# Design review: a minibinder against a Listeria FeS cluster biogenesis protein

The target is an FeS cluster biogenesis domain-containing protein from Listeria, and the sequence shown may be a single domain of it.

Target sequence: MRIEVSKEAAEKILNKKPDGAKLILNLNDGAGKFSDLAGSCSLDLAFDLVFVDSDEDLHEYTAEVDSDIGTFYMKPYSLDYLDQENHLRVSSMGMLVLSGTYSGIISGNVPVKDKTTMTKH

Starting binder, 93 residues: GVQAEVERDRDGTYLVSIKTDDKNLHPVLPKLFSQPSEDEGILMYSIRVRSLDEYFEEFAKAVRKALGELGDEELAEEAIEALRKAIEEVRRQ

The predicted pose of the binder on its target:
């Protein structure tokens, strides 16, 4: 299982990523310490990208998915929504879009959130 | 301003996206879209829908109601027209 990150998407993500931070591809469903969206009624899946400190306890996010920009840490059950080949791209509106080669669009807006030490103060 | 786009997915569903810097839309858009986000004062939203016509009717009704209550019918019609144009554009493709 892999996530292919377009050049444009990689630039957008890495320009915001603190050095040494880990990447979480988080199904924002209210479960886990980085999920804050409760009770979504949408048919769309609410994935976001979360930056965390390298020493952050990731006990809920034990799944690892390789990508062009490093490892994406995920909740194990959220892998069920991915294909074997997936893509992160930037839409014409500037939003990150997660898609699967077989499934099509998985999440049409993938926000980037920084939860490293600088944002915990 | 209000920007809207519609993208057709391979399964015949549509991705509807809205991007705006106008905060008067903030009370209504979370009810019409899945995951809200904000970046530098820009509100960004998307939703996957099966029927553009049904979604447009719900969108127009909700936006007119909420912004009518705020006295901003001009913004309501701006948002509705942006989505209408996006729907027309995807149907031409």
């Amino acid at each position: 299982m892999r996530i292919e990150v377009s050049k444009e998407a990689a630039e957008k993500i890495l320009n915001k990523k603190p050095d040494g931070a880990k990447l979480i591809l988080n199904l924002n469903d209210g479960a886990g310490k980085f999920s804050d969206l409760a009770g979504s009624c949408s048919l769309d899946l609410a994935f976001d990208l979360v930056f965390v400190d390298s020493d952050e306890d990731l006990h809920e996010y034990t799944a690892e998915v390789d990508s062009d920009i490093g490892t994406f840490y995920m909740k194990p059950y959220s892998l069920d929504y991915l294909d074997q080949e997936n893509h992160l791209r930037v839409s014409s509106m500037g939003m990150l879009v997660l898609s699967g080669t077989y499934s099509g669009i998985i999440s049409g807006n993938v926000p980037v959130k920084d939860k490293t030490t600088m944002t915990k103060h | 301003g209000v920007q809207a786009e519609v993208e057709r997915d391979r399964d015949g569903t549509y991705l509807v996206s809205i991007k705006t810097d106008d905060k008067n839309l903030h009370p209504v858009l979370p009810k019409l879209f899945s995951q809200p986000s904000e970046d530098e004062g820009i509100l960004m939203y998307s939703i996957r829908v099966r029927s553009l016509d049904e979604y447009f009717e719900e969108f127009a009704k909700a936006v007119r109601k909420a912004l009518g209550e705020l006295g901003d019918e001009e913004l309501a019609e701006e948002a509705i027209e942006a989505l209408r144009k996006a729907i027309e554009e995807v149907r031409r493709q």

The site consists mostly of loops. The binder's first two strands lie against target M93, M95 and the stretch from T101 to G108. A binder loop reaches target A46 and P111, while the third and fourth strands meet target K16, D44 and N109, among others.

All structures and binding effects described here come from computation, and none has been measured. Each mutant is made from the incumbent, the best design so far, and compared with it.

## The loop facing target A46 and P111

Consider Q35N with Y55F, a pair predicted to improve binding. The shorter amide at binder position 35 gives up a hydrogen bond to target N28, but still rests against target A46 and P111 and bonds to the F47 backbone. It adds hydrogen bonds with target N109 through both its side chain and its backbone. Binder position 55, in the first helix, has no lasting target contact before or after, so N35 is the likelier cause, though it is not tested alone. Both substitutions are carried forward.

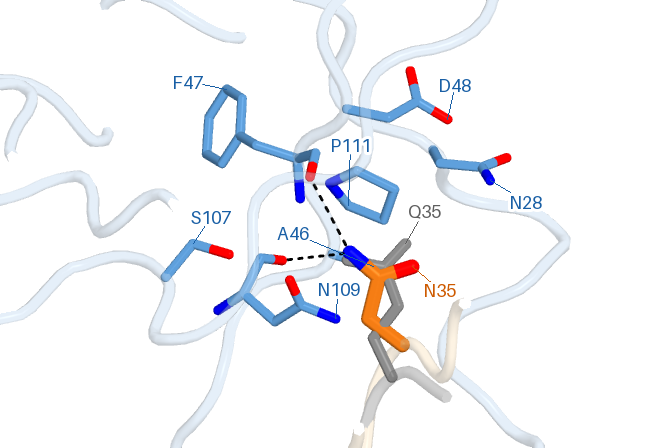
Q35N near target N28, A46, F47, N109 and P111, with the old side chain gray, the new one orange and target residues blue. Only one of the repeated predictions is pictured each time, with dashes for its possible hydrogen bonds; the discussion ignores those that don't recur across predictions.

## The first two strands, along target M93 and I105

Scoring E5F with F33Y suggests poorer binding to the target. Binder E5 hydrogen-bonds to target S92 and lies against M93. Phenylalanine keeps the methionine contact but has no polar group to offer the serine, which may explain the loss. Binder loop position 33 makes no steady contact in either form. The incumbent stays.

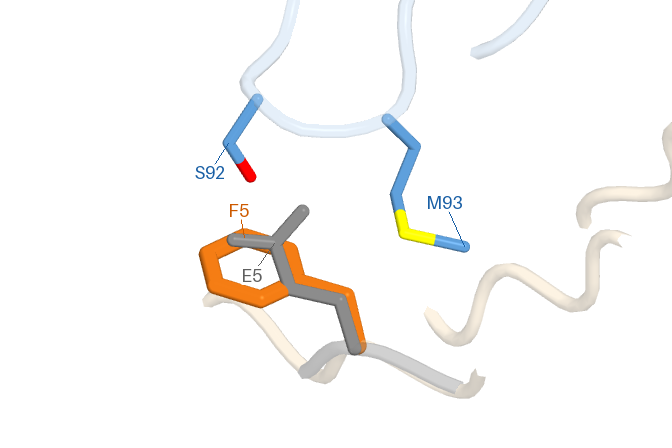
E5F beside target S92 and M93.

K19A leaves the design a weaker binder in the prediction. From the second strand, binder K19 donates a hydrogen bond to the backbone of target M93, a residue that alanine hardly reaches. Binder N35 also loses its contacts with target F47 and P111, and a new salt bridge from binder D39 to target K12 apparently does not compensate. Lysine is retained.

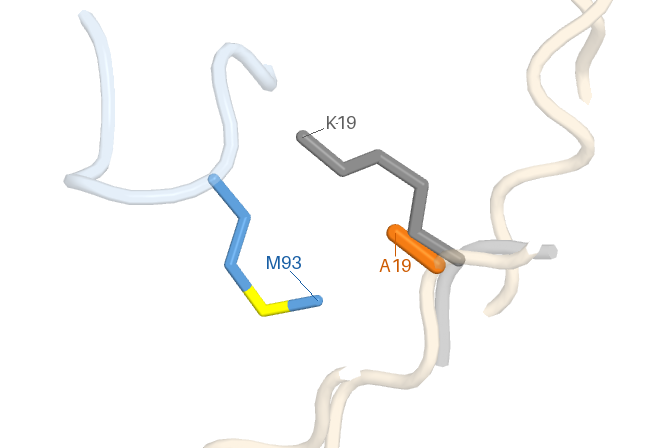
K19A beside target M93.

With L15Y installed, the design is expected to be an inferior binder. Like leucine, tyrosine on the second strand covers target I105 and G108, and it adds a hydrogen bond to the G108 backbone. However, binder S34 loses target S42 and D44, and binder S46 loses target G108. The larger ring may disturb more than its new bond repays, and it is not kept.

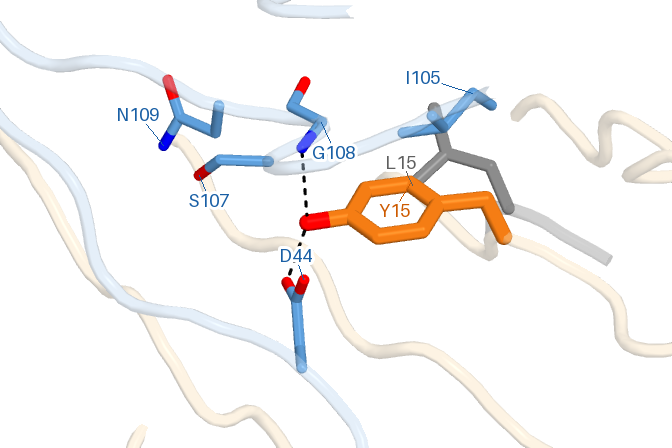
L15Y among target D44, I105, G108 and N109.

## The fourth strand and the loop near target N109

Consider R48K with E58A, which is computed to improve binding. On the fourth strand, lysine preserves arginine's backbone pairing with target L43, its packing against L43 and D44, and its hydrogen bond to the I105 backbone. It drops the side-chain bond to target L43 and the packing against I105, while its backbone gains a bond to target S42. Binder position 58, in the first helix, has no stable target contact. This mixed exchange does not clearly explain the gain, and neither substitution can take sole credit. Both enter the incumbent.

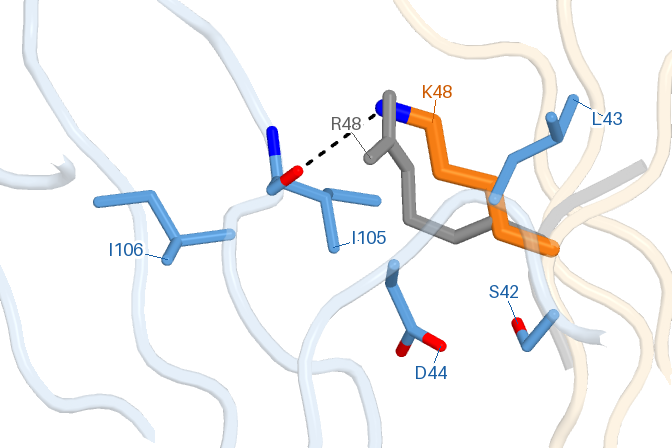
R48K beside target S42, L43, D44 and I105.

Modelling P36Y with K85E suggests poorer binding. Binder loop position 36 only grazes target N109 and P111 as either residue, and position 85 in the second helix makes no steady contact. A backbone hydrogen bond to target N109 disappears at binder N35 and appears at M44. Proline may help set the loop's shape, but the direct contacts explain little. The mutant is set aside.

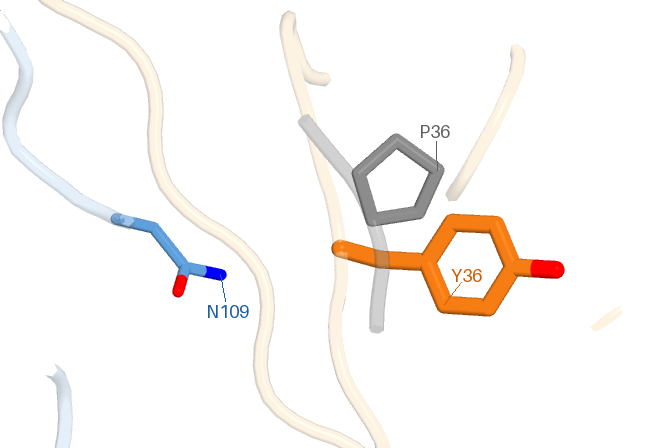
P36Y near target N109.

## Around target L43, M95 and I105

D9L with T13V leaves a much weaker predicted binder. On the first strand, binder D9 fits against target G104 and I105 and hydrogen-bonds to the I105 backbone, whereas leucine retains only the I105 packing. On the second strand, valine loses threonine's contact with target L43. The salt bridge from binder E7 to target R89 also goes. Polar side chains seem to suit this edge better, although the two effects cannot be separated. Neither substitution is kept.

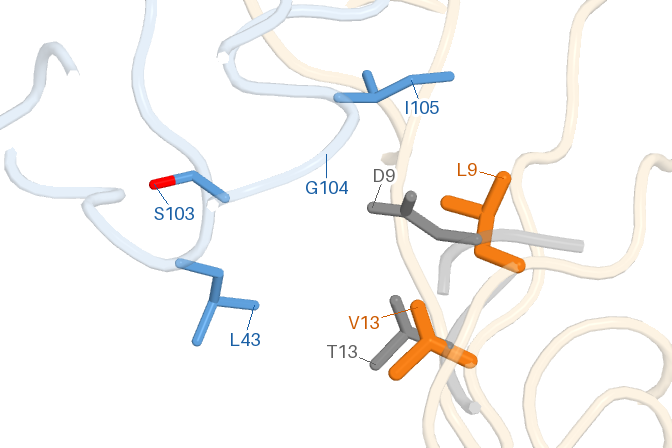
D9L and T13V near target L43, G104 and I105.

With S34R and V49A installed, the design is predicted to bind less well. Binder S34 hydrogen-bonds to target D44, while the much longer arginine lies against target F34 and S42 instead. Binder position 49, on the fourth strand, only brushes target L43 either way. The cost could come from the lost hydrogen bond or from alanine supporting the strand less well than valine. The incumbent stands.

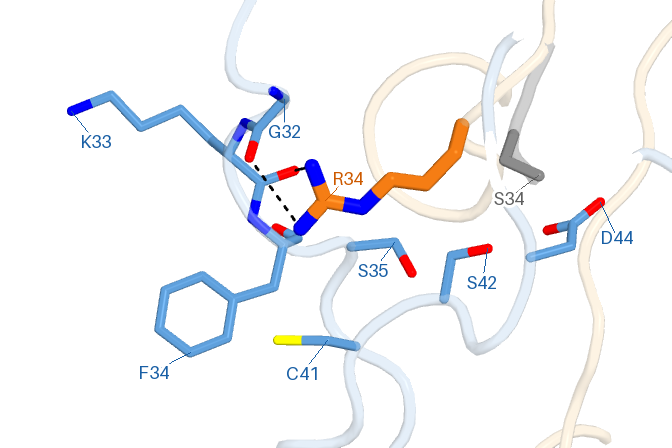
S34R among target F34, S42 and D44.

Consider M44R with I47A, which leaves predicted binding about where it was. Both lie on the binder's fourth strand. Arginine rests against target M95 as methionine does, plausibly through its aliphatic stem, while alanine gives up most of isoleucine's contact with target S42. Binder K19 also loses its bond to target M93, so that loss does not always bring a net penalty. The pair is tolerated but not carried forward.

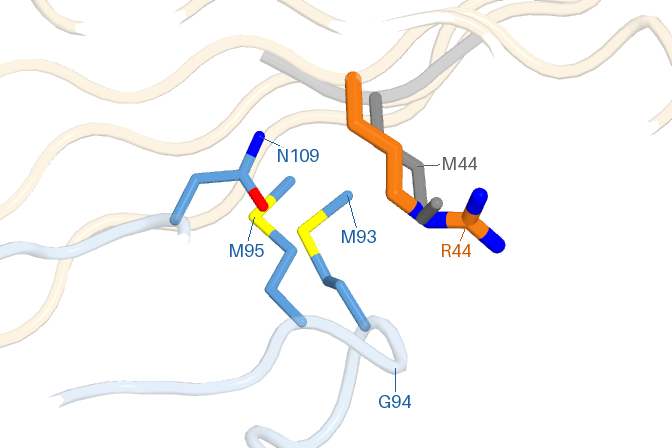
M44R near target M93, M95 and N109.

Scoring D39A with K48S suggests far poorer binding. Alanine on the third strand removes the salt bridge to target K16. Serine at binder position 48 touches target I105 but loses lysine's hydrogen bond there, along with the contacts to target S42, L43 and D44. The binder shifts on the target, as might follow from releasing separate anchors together. Both substitutions are dropped.

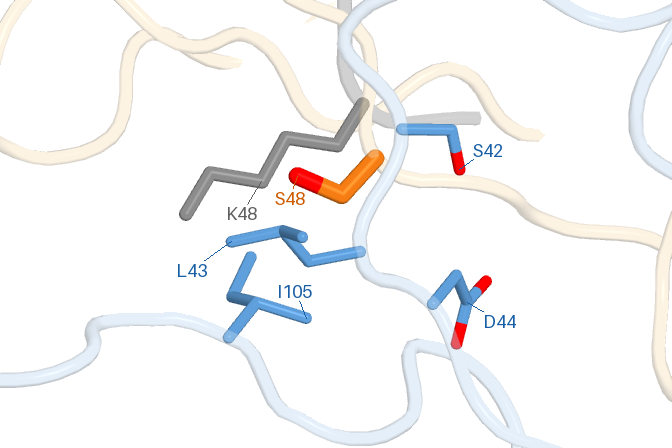
K48S beside target S42, L43, D44 and I105.

D9N with N35Q makes the design a much weaker binder in the model. Binder N9 still bonds to the target I105 backbone, but lacks aspartate's charge and its packing against target G104 and I105. Restoring binder Q35 recovers the bond to target N28 and forfeits those to N109. Elsewhere, binder D39 loses its bridge to target K16, and binder K48 its backbone pairing with target L43. Either substitution could be responsible, and neither is kept.

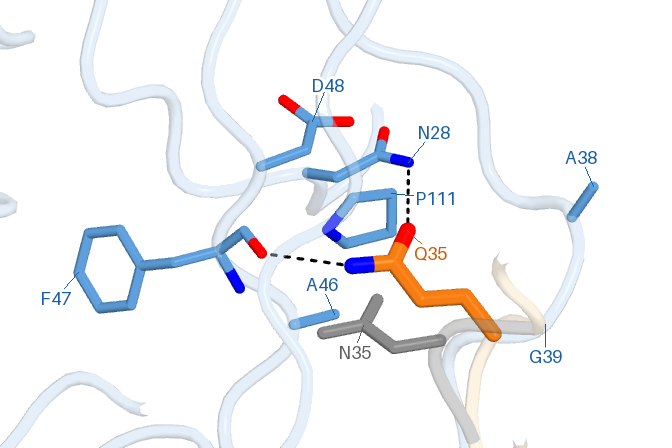
N35Q near target N28, A46, F47 and P111.

With K48N installed alone, the design is expected to be a far inferior binder. Asparagine keeps the backbone pairing and packing with target L43, and its backbone bonds to target D44. It loses the bond to target S42, the packing against D44 and the bond to the I105 backbone. The likely lesson is reach: a short amide cannot span both target loops as lysine does. Binder K48 stays.

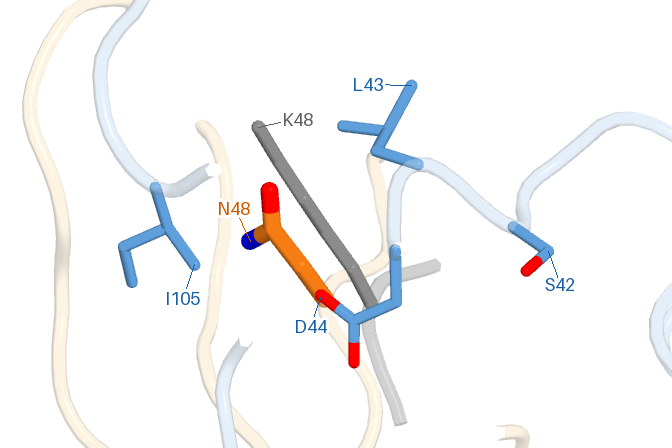
K48N beside target S42, L43, D44 and I105.

## The loop and strands facing target D44, M93 and N109

Consider S34Q, which is predicted to improve binding. Serine's hydrogen bond to target D44 gives way to a glutamine bond with the D44 backbone, and the longer side chain also settles against target S42 and A46. Glutamine appears to add packing while keeping a polar link to D44, which arginine at this position does not. Although binder Q3 loses contact with target M93, this mutant becomes the incumbent.

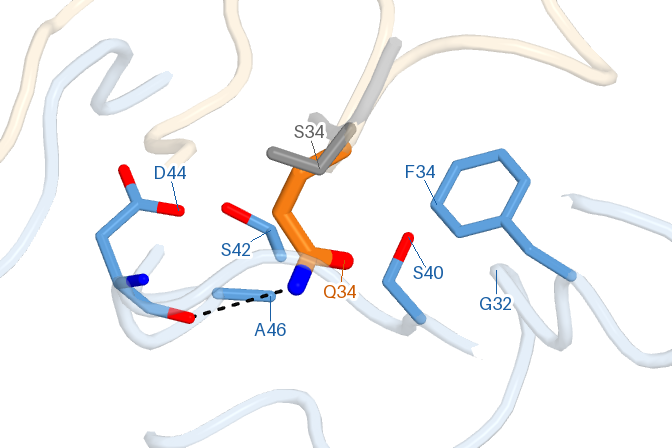
S34Q among target S42, D44 and A46.

Modelling D9S with S46A suggests much poorer binding. Binder S9 keeps the hydrogen bond to the target I105 backbone but loses the packing against G104 and I105. On the fourth strand, binder A46 touches target G108 and has no hydroxyl for the N109 backbone. Either loss may contribute, and the incumbent is unchanged.

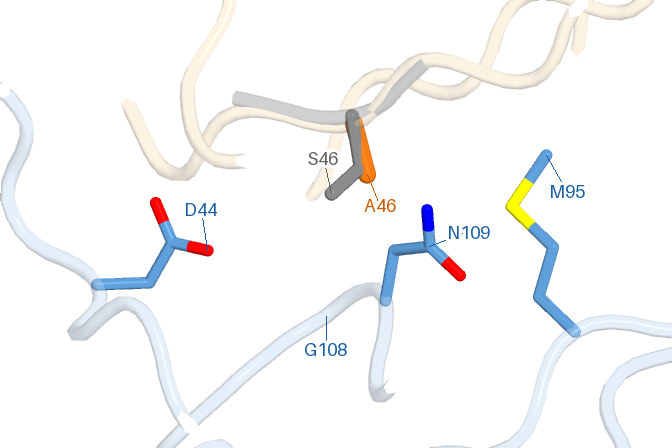
S46A near target M95, G108 and N109.

K19A with L32I leaves a weaker predicted binder. Alanine again loses the hydrogen bond to the target M93 backbone, along with close packing against that residue. Binder loop position 32 gives up only a glancing contact with target L37. The result agrees with K19A alone, despite new contacts from binder Q34 to target S40 and D44. The pair is not adopted.

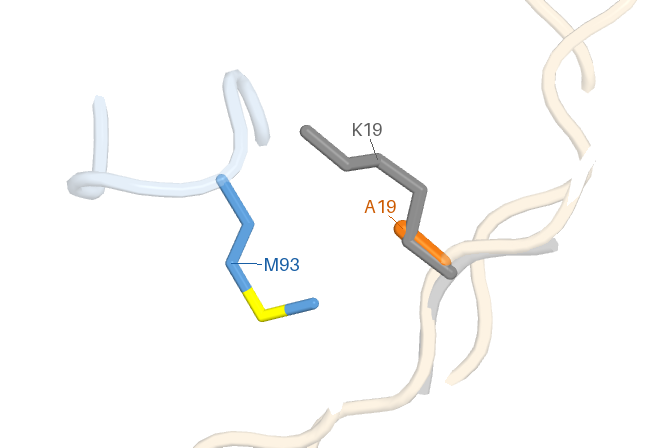
K19A next to target M93.

With L15P and S46L installed, the design is expected to bind far less well. In the incumbent, binder L15 covers target I105 and G108, and binder S46 bonds to the target N109 backbone. The mutant cannot be placed reliably on the target, so its contacts are unknown. Proline lacks a backbone NH and may disrupt the second strand, while leucine may crowd the space that serine occupies. Neither is kept.

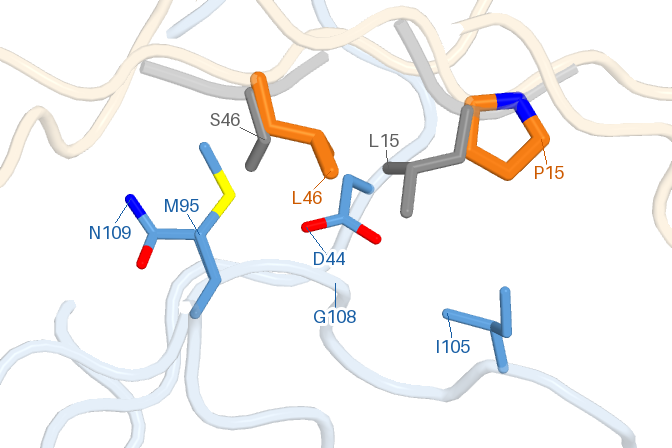
S46L and L15P with target M95, I105, G108 and N109.

Consider A4L with K48F, which is computed to worsen binding greatly. Phenylalanine lies against target L43, D44 and I105, but all the hydrogen bonds to the target at binder position 48 disappear. Binder Q34 also loses target A46, and binder N35 its bond to target F47. On the first strand, A4L removes only a faint contact with target M93. Given the other variants at position 48, nonpolar bulk probably cannot replace lysine's polar contacts. The incumbent holds.

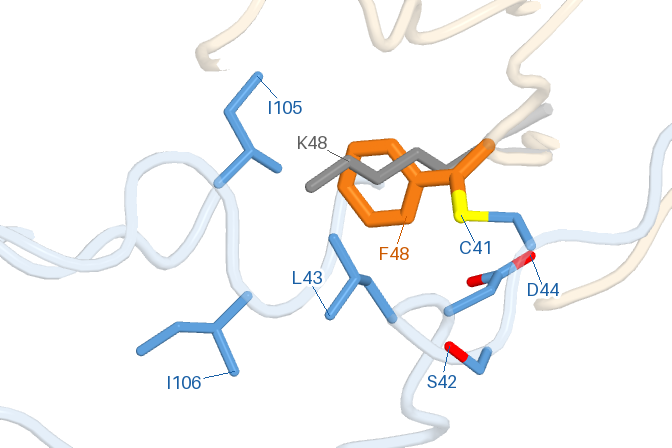
K48F beside target S42, L43, D44 and I105.

## The whole interface

The best design carries S34Q, Q35N, R48K, Y55F and E58A. It is predicted to bind far better than the starting binder, and its interface is modelled with confidence.

Best design: GVQAEVERDRDGTYLVSIKTDDKNLHPVLPKLFQNPSEDEGILMYSIKVRSLDEFFEAFAKAVRKALGELGDEELAEEAIEALRKAIEEVRRQ

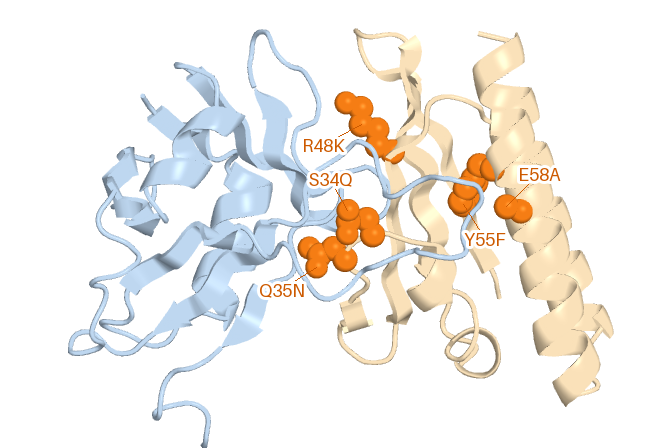
The final complex, with the target pale blue, the binder pale orange and the side chains that differ from the start shown as orange spheres.

The predictions favor a binder that hydrogen-bonds to the exposed backbone of the target's loops while packing beside it. Binder position 48 does best with a long, flexible donor that links the target L43 loop to I105. Lysine is in the best design and arginine makes similar contacts, whereas mutants carrying serine, asparagine or phenylalanine fare far worse. Single substitutions also support glutamine at binder position 34, leucine at 15 and lysine at 19.

Evidence from paired substitutions is less certain, but favors aspartate at binder position 9, asparagine at 35, a small hydroxyl at 46, and acidic residues at 5 and 39, facing target S92 and K16 respectively. Binder positions 44 and 47 tolerate the one pair tried. The predictions argue against shortening the binder's lysines at 19 and 48, putting tyrosine or proline at 15, and trading a hydrogen bond to the target's backbone for hydrophobic contact alone.